Target, a fimbrial-type adhesion domain-containing protein from Burkholderia cepacia: MLVSWLGTWTNEAQASSSTVNVYGDITASACNVVKSDQSKRVTLGSIPSKQFAGVGSTGLLVPFTLSLENCMASASGVSVTFNGSADLTNSNLLAVNTGGGAASGIGIELLDDTRTQIPINSASKVYSFTGDAGRVHLKFFARYMATQPTVTSGDANASMTFTLSYQ

Starting nanobody (VHH): QVQLVESGGGLVQPGGRLRLSCAASGFTSSIYIWQWYRQSPGTERELVAAILGDGSFTDYGDSVKGRFTISRDNAKTTVYLEMNSLKPEDTATYYCSALAGGRWYWGRGTQVTVSS

Predicted structure:
Amino acid sequence: MLVSWLGTWTNEAQASSSTVNVYGDITASACNVVKSDQSKRVTLGSIPSKQFAGVGSTGLLVPFTLSLENCMASASGVSVTFNGSADLTNSNLLAVNTGGGAASGIGIELLDDTRTQIPINSASKVYSFTGDAGRVHLKFFARYMATQPTVTSGDANASMTFTLSYQ
Amino acid sequence: QVQLVESGGGLVQPGGRLRLSCAASGFTSSIYIWQWYRQSPGTERELVAAILGDGSFTDYGDSVKGRFTISRDNAKTTVYLEMNSLKPEDTATYYCSALAGGRWYWGRGTQVTVSS
């Protein structure tokens, strides 16, 4: 008796992975990074390569946060530097991992809460500690951006770390 | 089949209000992010509002902050956009989008026209 799963083909159109792994680099600091944000996964979603209409065209904005707690009363603000491999064509972008099955012709743009680009490896604006309470939520966006006229489909993953600089 | 269907658009006078709805059907995964976008002829597509499916994050475009409110009803699998104090520059086609199961989905859009 052949097992019926020779007749069950579950060929899912599951291919592309589209996540950014974000790791905290914790040093002497005025606040603690909330534990869940010390190692964070941001899903950007799969976007058909045909939706990129040339260099500089983008995918959708995906919000994410980094939350801080137990901030010292003397701290008035913080800037964030996201550290990672820069895209070879557009050095403001986080490079997507390479290898077999990887997408090409895209990088990852990071933006602050006003949707101003934060170049990879460069400090953001200073986020002010307004509002109070025991937690501070730093809001960001990420999206894909085309670096070539033609984007090829595939896995579009990356990793980066972040470093906080307090005022 | 997965569908997003916008409704609630129409013609309204300046200072008026509208409530847009976007109903999702056919999804097998929870919706991770809801977004509203808009586009007028001759302009770029603009993010209007975003809400995470668990409600932990909302954000608004600068031109609509304080006037528009995004909300969702998970039981109805529906996102809403309450638009108050409407201005002629809010005239656009409004599109719903959703991220679920690692994929983005779009509605067909609904027209909002603000004029006297």
């Amino acid at each position: 008796m052949l097992v019926s799963w020779l007749g069950t083909w579950t060929n899912e159109a599951q291919a592309s992975s589209s996540t950014v792994n974000v790791y905290g680099d914790i040093t002497a600091s005025a606040c603690n990074v909330v534990k869940s944000d010390q190692s964070k996964r941001v899903t950007l979603g799969s976007i058909p390569s045909k939706q990129f209409a040339g260099v500089g065209s983008t995918g959708l904005l995906v919000p994410f946060t980094l939350s801080l707690e137990n901030c010292m009363a003397s701290a008035s603000g913080v800037s964030v530097t996201f550290n990672g491999s820069a895209d070879l064509t557009n050095s403001n972008l986080l490079a997507v991992n390479t290898g077999g099955g990887a997408a090409s012709g895209i990088g990852i743009e990071l933006l602050d809460d006003t949707r101003t680009q934060i170049p990879i490896n460069s400090a953001s604006k200073v986020y002010s500690f307004t509002g109070d309470a025991g937690r501070v939520h730093l809001k960001f966006f990420a999206r894909y951006m085309a670096t070539q006229p033609t984007v090829t489909s595939g896995d579009a993953n990356a990793s980066m770390t972040f470093t906080l600089s307090y005022q | 089949q997965v569908q997003l269907v916008e409704s609630g658009g129409g013609l309204v006078q300046p200072g008026g209000r509208l409530r847009l709805s976007c109903a999702a059907s056919g999804f097998t995964s929870s919706i991770y992010i809801w977004q509203w976008y808009r586009q007028s002829p001759g302009t770029e597509r603009e993010l209007v509002a975003a809400i995470l499916g668990d409600g932990s994050f909302t954000d608004y475009g600068d031109s609509v902050k304080g006037r528009f409110t995004i909300s969702r009803d998970n039981a109805k699998t529906t996102v809403y956009l309450e638009m108050n104090s409407l201005k002629p520059e809010d005239t656009a086609t409004y599109y719903c989008s959703a991220l679920a199961g690692g994929r983005w989905y779009w509605g067909r859009g609904t027209q909002v026209t603000v004029s006297s």

The site combined target strands bearing V62, P63, T65, K139 and F141 with loops bearing T43 to I47, L60, L61 and R115. In the starting binder, I33 of CDR1 and L52 and F57 of CDR2 lay against the strands, while D59 formed a salt bridge with target R115. Binder W104 of CDR3 lay across the loops and shared target L60 with the framework residues Y37 and W106. Binder Q35, G102 and W104 hydrogen-bonded to the target backbone.

All structures and binding effects here were model predictions, and experiments might show otherwise. Residues were numbered sequentially along each chain, not by an antibody scheme. Each step changed the parent, meaning the best binder up to that point.

In step 1, Y32N/L99F appeared to lower predicted affinity. In the parent, binder Y32 (CDR1) had only grazed target T43, and L99 (CDR3) had only grazed target T43 to G45. The variant traded one aromatic ring for a small amide and added another in place of leucine. It could not be placed reliably on the target, so neither change could be singled out, and the starting design remained the parent.

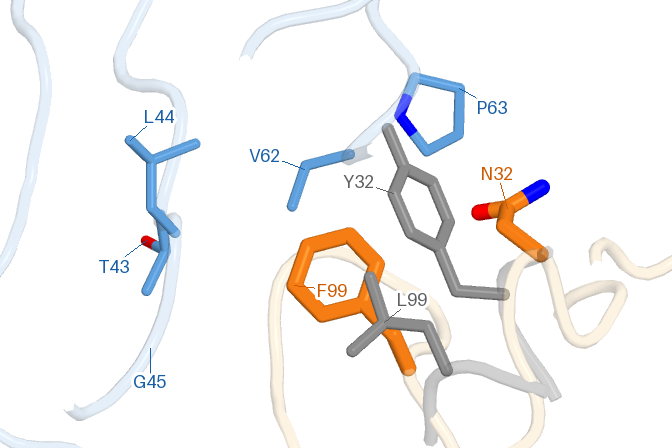
Y32N/L99F near target T43, L44, G45, V62 and P63, with old side chains gray, new ones orange and target residues blue. Dashes in these pictures mark polar contacts in a single prediction; the text goes by what most predictions agree on, which may be fewer bonds.

Following I33V in step 2, the target was predicted to be bound far better than by the parent. Binder I33 had rested on target V62 and P63, whereas the valine, one carbon smaller, touched only P63. Neighboring Y32 now lay against target V62 and hydrogen-bonded to the P63 backbone, and binder L99 settled onto target T43. The smaller side chain probably made room for these residues to seat, more than repaying its own lost contact. I33V was carried forward.

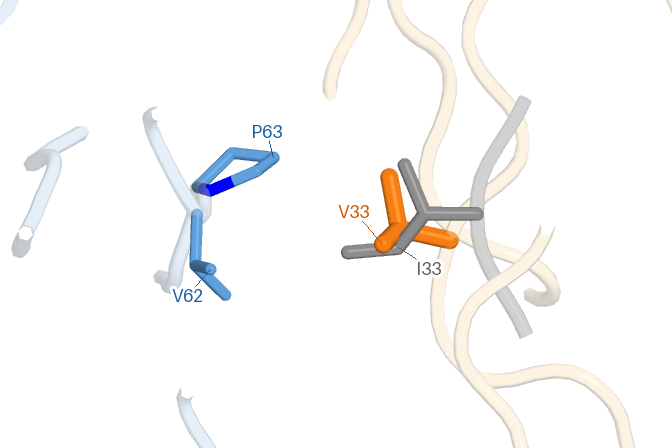
I33V beside target V62 and P63.

Computationally, the binder carrying L99K in step 3 bound far less favorably than the parent. Binder L99 had by now been resting on target T43 and V62, and with lysine no dependable pose emerged. A charged group was probably costly to bury against this uncharged patch. The change was discarded.

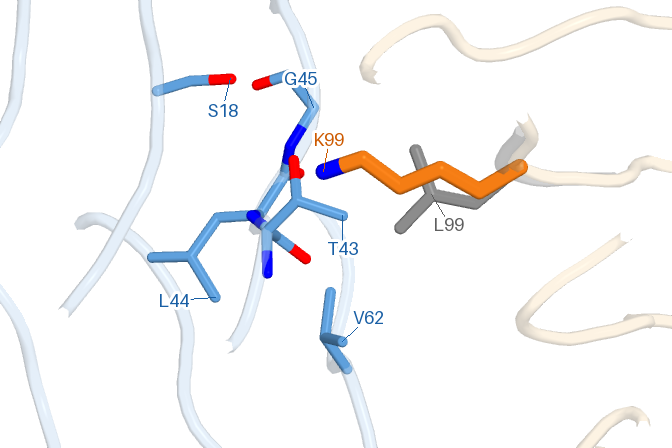
L99K laid onto the parent's pose, near target T43, L44, G45 and V62.

Against the parent, D59F/R103S in step 4 was predicted to give a better binder. Phenylalanine at CDR2 position 59 gave up the salt bridge but lay against both target R115 and F141, and the backbone hydrogen bond from binder Y60 to R115 disappeared. An aromatic ring can suit both an arginine and another ring, without the cost of stripping water from a carboxylate. In CDR3, R103 had only brushed target W9, T10, A13 and A15, and serine made no lasting contact. The gain could not be divided between the changes, and both were kept.

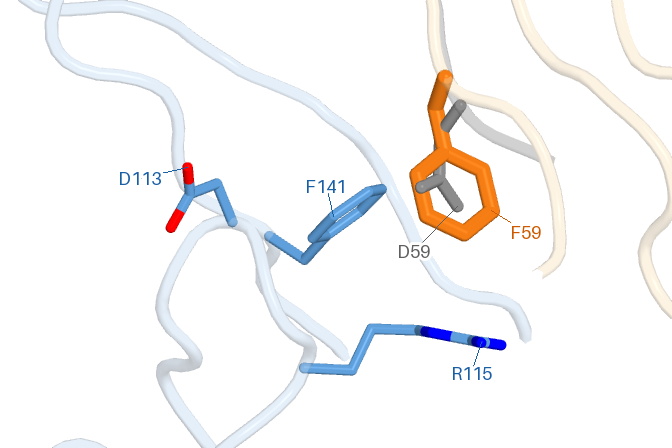
D59F beside target D113, R115 and F141.

In step 5, F59D/W104Y seemed to leave modelled affinity much lower. Aspartate restored the salt bridge to target R115, and the Y60 hydrogen bond returned. Binder W104 had hydrogen-bonded to the target L44 backbone while covering G45, L60 and V62. Tyrosine kept that bond and L60, but left V62 and lay along target L44 to I47. Binder F57 gained target F64, while framework L47 lost target L61. The smaller ring may have filled the site less well, although the reversal at 59 could also have contributed. The parent was retained.

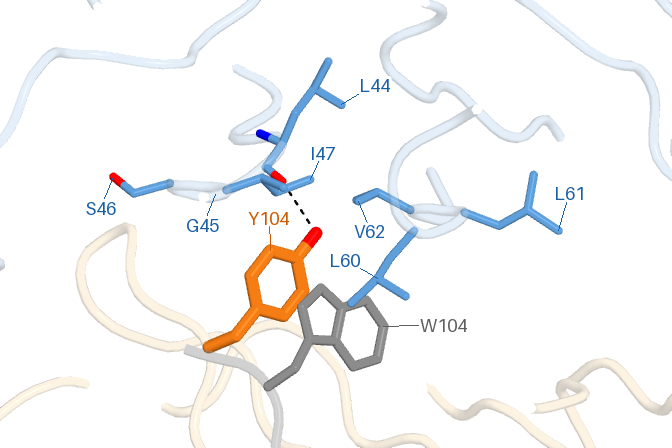
W104Y among target L44 to I47 and L60 to V62.

With L52W/F57L in step 6, the target was expected to be bound far worse. In the parent's CDR2, L52 had sat on target P63, and F57 had spanned target P63, T65 and K139 to F141. The variant had no trustworthy pose. Tryptophan may have crowded the proline, or leucine may have covered too little of the strands. Neither change was kept.

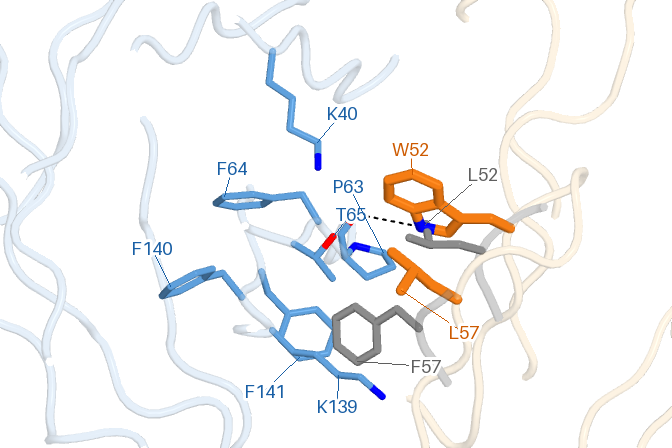
L52W/F57L near target P63, F64, T65, K139 and F141.

In the computation for step 7, the binder carrying L52A/S103L compared very unfavorably with the parent. Alanine no longer reached target P63, although binder F57 picked up target F64. Leucine at 103 only skimmed target Q14 and S46, where serine had made no stable contact. Lost nonpolar cover over the proline was a plausible cause, but a largely exposed leucine may have added to it. The pair was dropped.

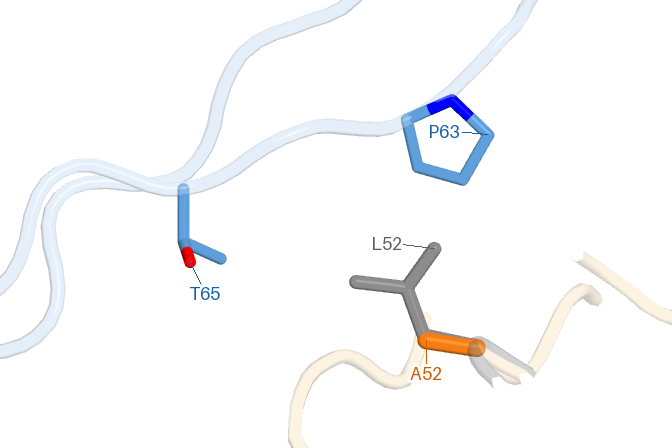
L52A beside target P63 and T65.

L52I/F59M in step 8 was predicted to leave a poorer binder than the parent. Isoleucine still touched target P63, and methionine still touched target R115 and F141. Binder F57 also gained target F64, and Y60 regained its backbone bond to R115. The contacts therefore did not explain the decline, and the parent stood.

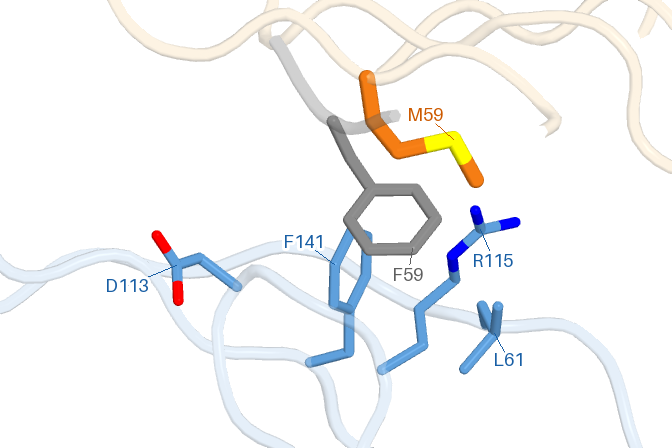
F59M near target D113, R115 and F141.

F59Y/W104L in step 9 appeared to reduce predicted affinity sharply. It added a hydroxyl to the binder ring facing target R115 and F141, and removed the indole that had covered target G45, L60 and V62. No reliable pose was obtained. Leucine has neither the broad face nor the side-chain hydrogen-bond donor of tryptophan, which made position 104 the likelier cause, though it was not isolated. The variant was set aside.

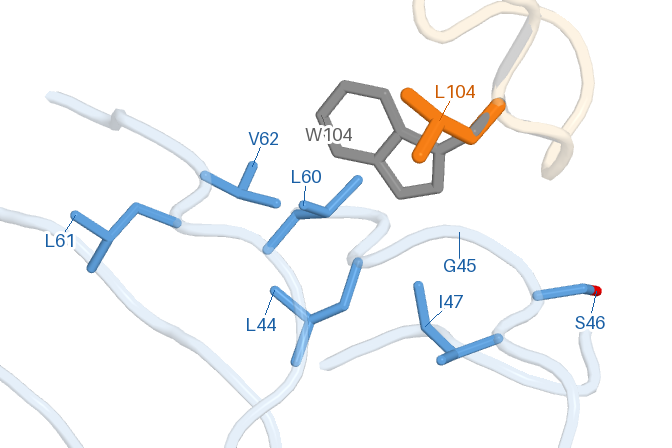
W104L laid onto the parent's pose, near target L44, G45, L60 and V62.

Following S29G/G53N in step 10, the target was predicted to be bound better than by the parent. Neither binder position, 29 in CDR1 or 53 in CDR2, made a persistent target contact before or after, so the contacts offered no explanation. Adding or removing glycine alters backbone freedom, and an effect on loop shape was possible. Both changes entered the parent.

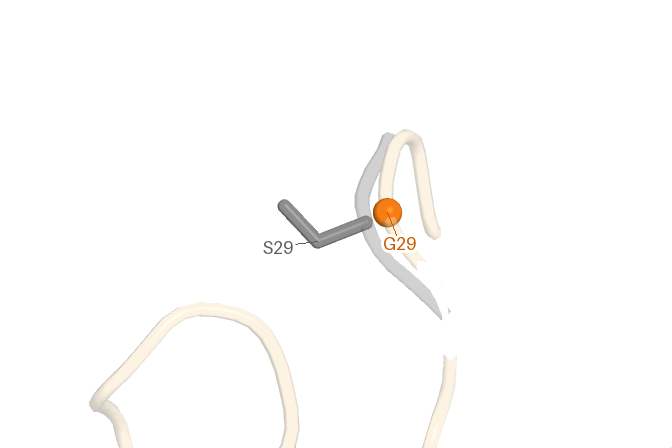
S29G, with no target residue close enough to be drawn.

Computationally, the binder carrying W104M in step 11 bound much less favorably than the parent. Tryptophan had joined a hydrogen bond to the target L44 backbone with packing on G45, L60 and V62, and methionine left the complex without a credible pose. This single change indicated that a flexible nonpolar side chain was not enough. Together with the tyrosine and leucine variants, it suggested a need for the large, rigid indole. W104 was retained.

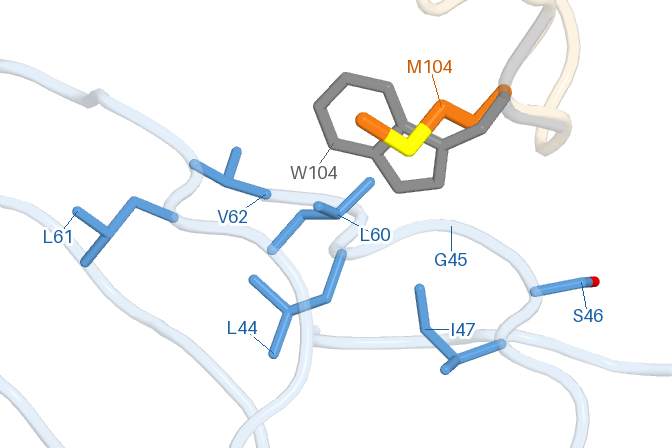
W104M laid onto the parent's pose, near target L44, G45, L60 and V62.

Against the parent, V33L/F59L in step 12 was predicted to make a far poorer binder. Leucine at 33 still met target P63, but binder Y32 lost target V62, consistent with the earlier inference that extra bulk at 33 hindered its neighbor. Leucine at 59 kept target F141 but no longer touched R115, and binder S56 lost target H137. Either change could have been responsible, and both were rejected.

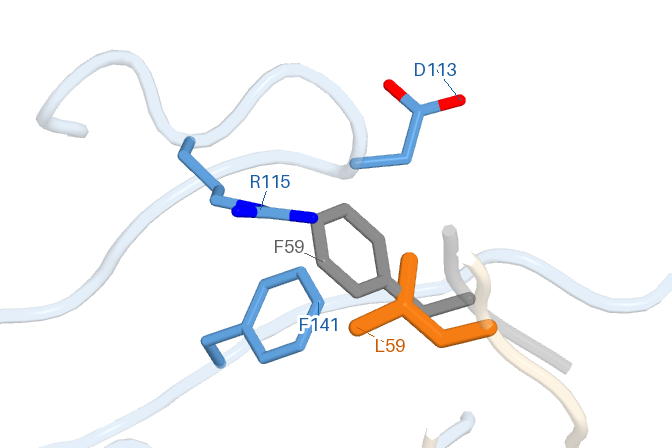
F59L near target D113, R115 and F141.

In step 13, F57L/L99M seemed to leave computed affinity far lower. Leucine at 57 kept target P63, T65 and K139 and added F64, but missed F141. Methionine at 99 stayed on target T43 but exchanged V62 for L44 and G45. A new backbone hydrogen bond linked binder T58 to target K139, while binder Y32 lost its bond to the P63 backbone, Y37 lost target L60, and S56 lost target H137. These scattered losses suggested a looser fit overall, and the parent was unchanged.

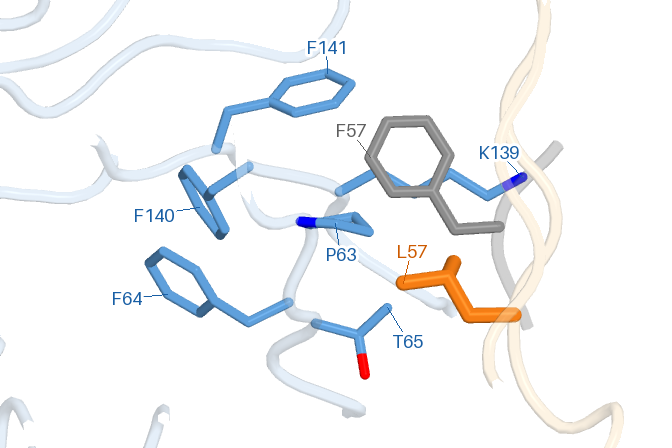
F57L against target P63, F64, T65, K139 and F141.

After F57L/G102S in step 14, the target was expected to be bound far worse than by the parent. The pose shifted, and leucine at 57 touched target T65, H137 and K139 but neither P63 nor F141. Serine at CDR3 position 102 kept glycine's backbone pairing with target S46 and added a further bond to it, and the T58 bond to K139 reappeared. Binder L52, however, left target P63, and S56 left H137. The added hydrogen bonds apparently did not offset the lost packing, and neither change was adopted.

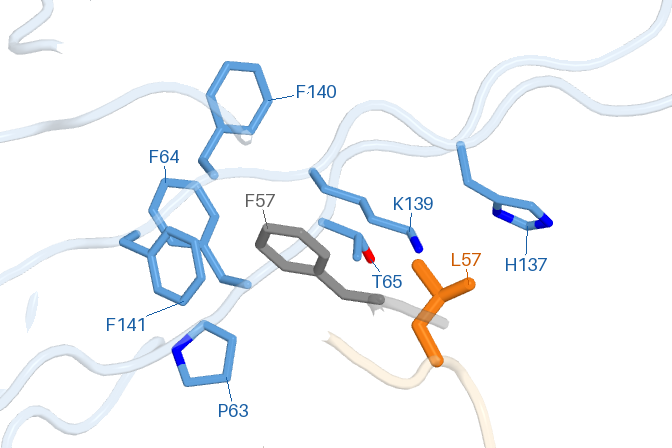
F57L near target P63, T65, H137, K139 and F141.

By computation, the binder carrying Y32S/S56D in step 15 compared very poorly with the parent. Binder Y32 had rested on target V62 and bonded to the P63 backbone, while S56 (CDR2) had hydrogen-bonded to target T65 and touched H137. Neither replacement held a contact. Serine was probably too short to stand in for tyrosine, and aspartate may have favored solvent over the site. The pair was discarded.

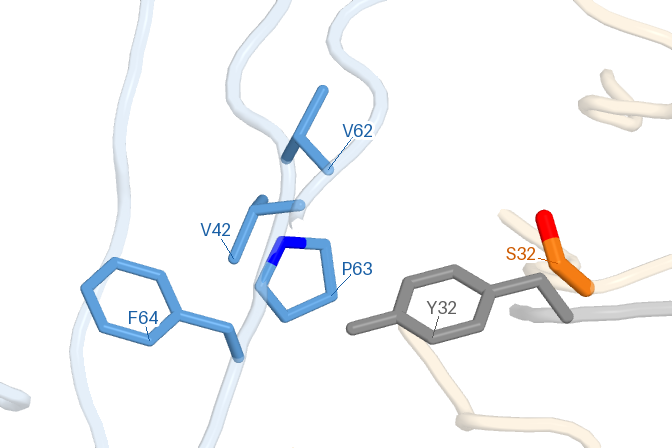
Y32S near target V42, V62, P63 and F64.

The best design overall came from step 10 and carried S29G/I33V/G53N/D59F/R103S. It was predicted to bind far better than the start, with a confidently modelled interface.

Final nanobody: QVQLVESGGGLVQPGGRLRLSCAASGFTGSIYVWQWYRQSPGTERELVAAILNDGSFTFYGDSVKGRFTISRDNAKTTVYLEMNSLKPEDTATYYCSALAGGSWYWGRGTQVTVSS

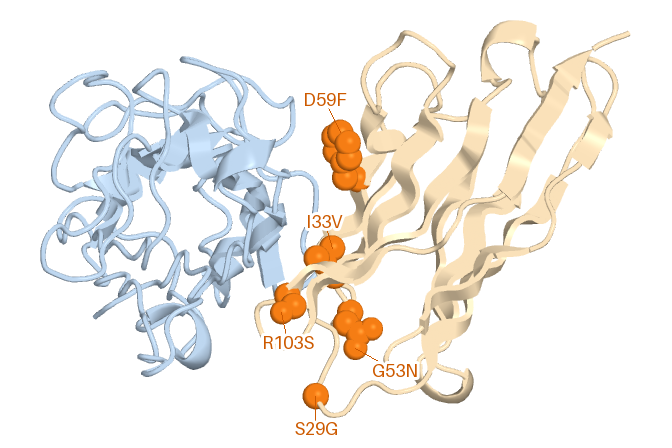
The whole final complex, with the target pale blue, the binder pale orange and side chains that differ from the start as orange spheres.

The predictions favored close nonpolar and aromatic cover of target L60 to P63 and F141, supported by hydrogen bonds to the target backbone. Single changes gave the clearest evidence: binder position 104 favored tryptophan across target G45, L60 and V62, position 33 favored a compact valine on P63, and position 99 favored leucine over a charged lysine beside T43 and V62. Paired changes pointed, less firmly, to binder Y32 on target V62 and P63, L52 on P63, a small neutral S56 at T65, F57 across the strands to F141, and F59 against R115 and F141. Binder Q35, Y37, L47 and W106 held target L60 and L61 but were never varied. The predictions disfavored shrinking the interface aromatics, enlarging position 33, putting charge against the nonpolar patch, and giving up packing for an extra hydrogen bond or salt bridge.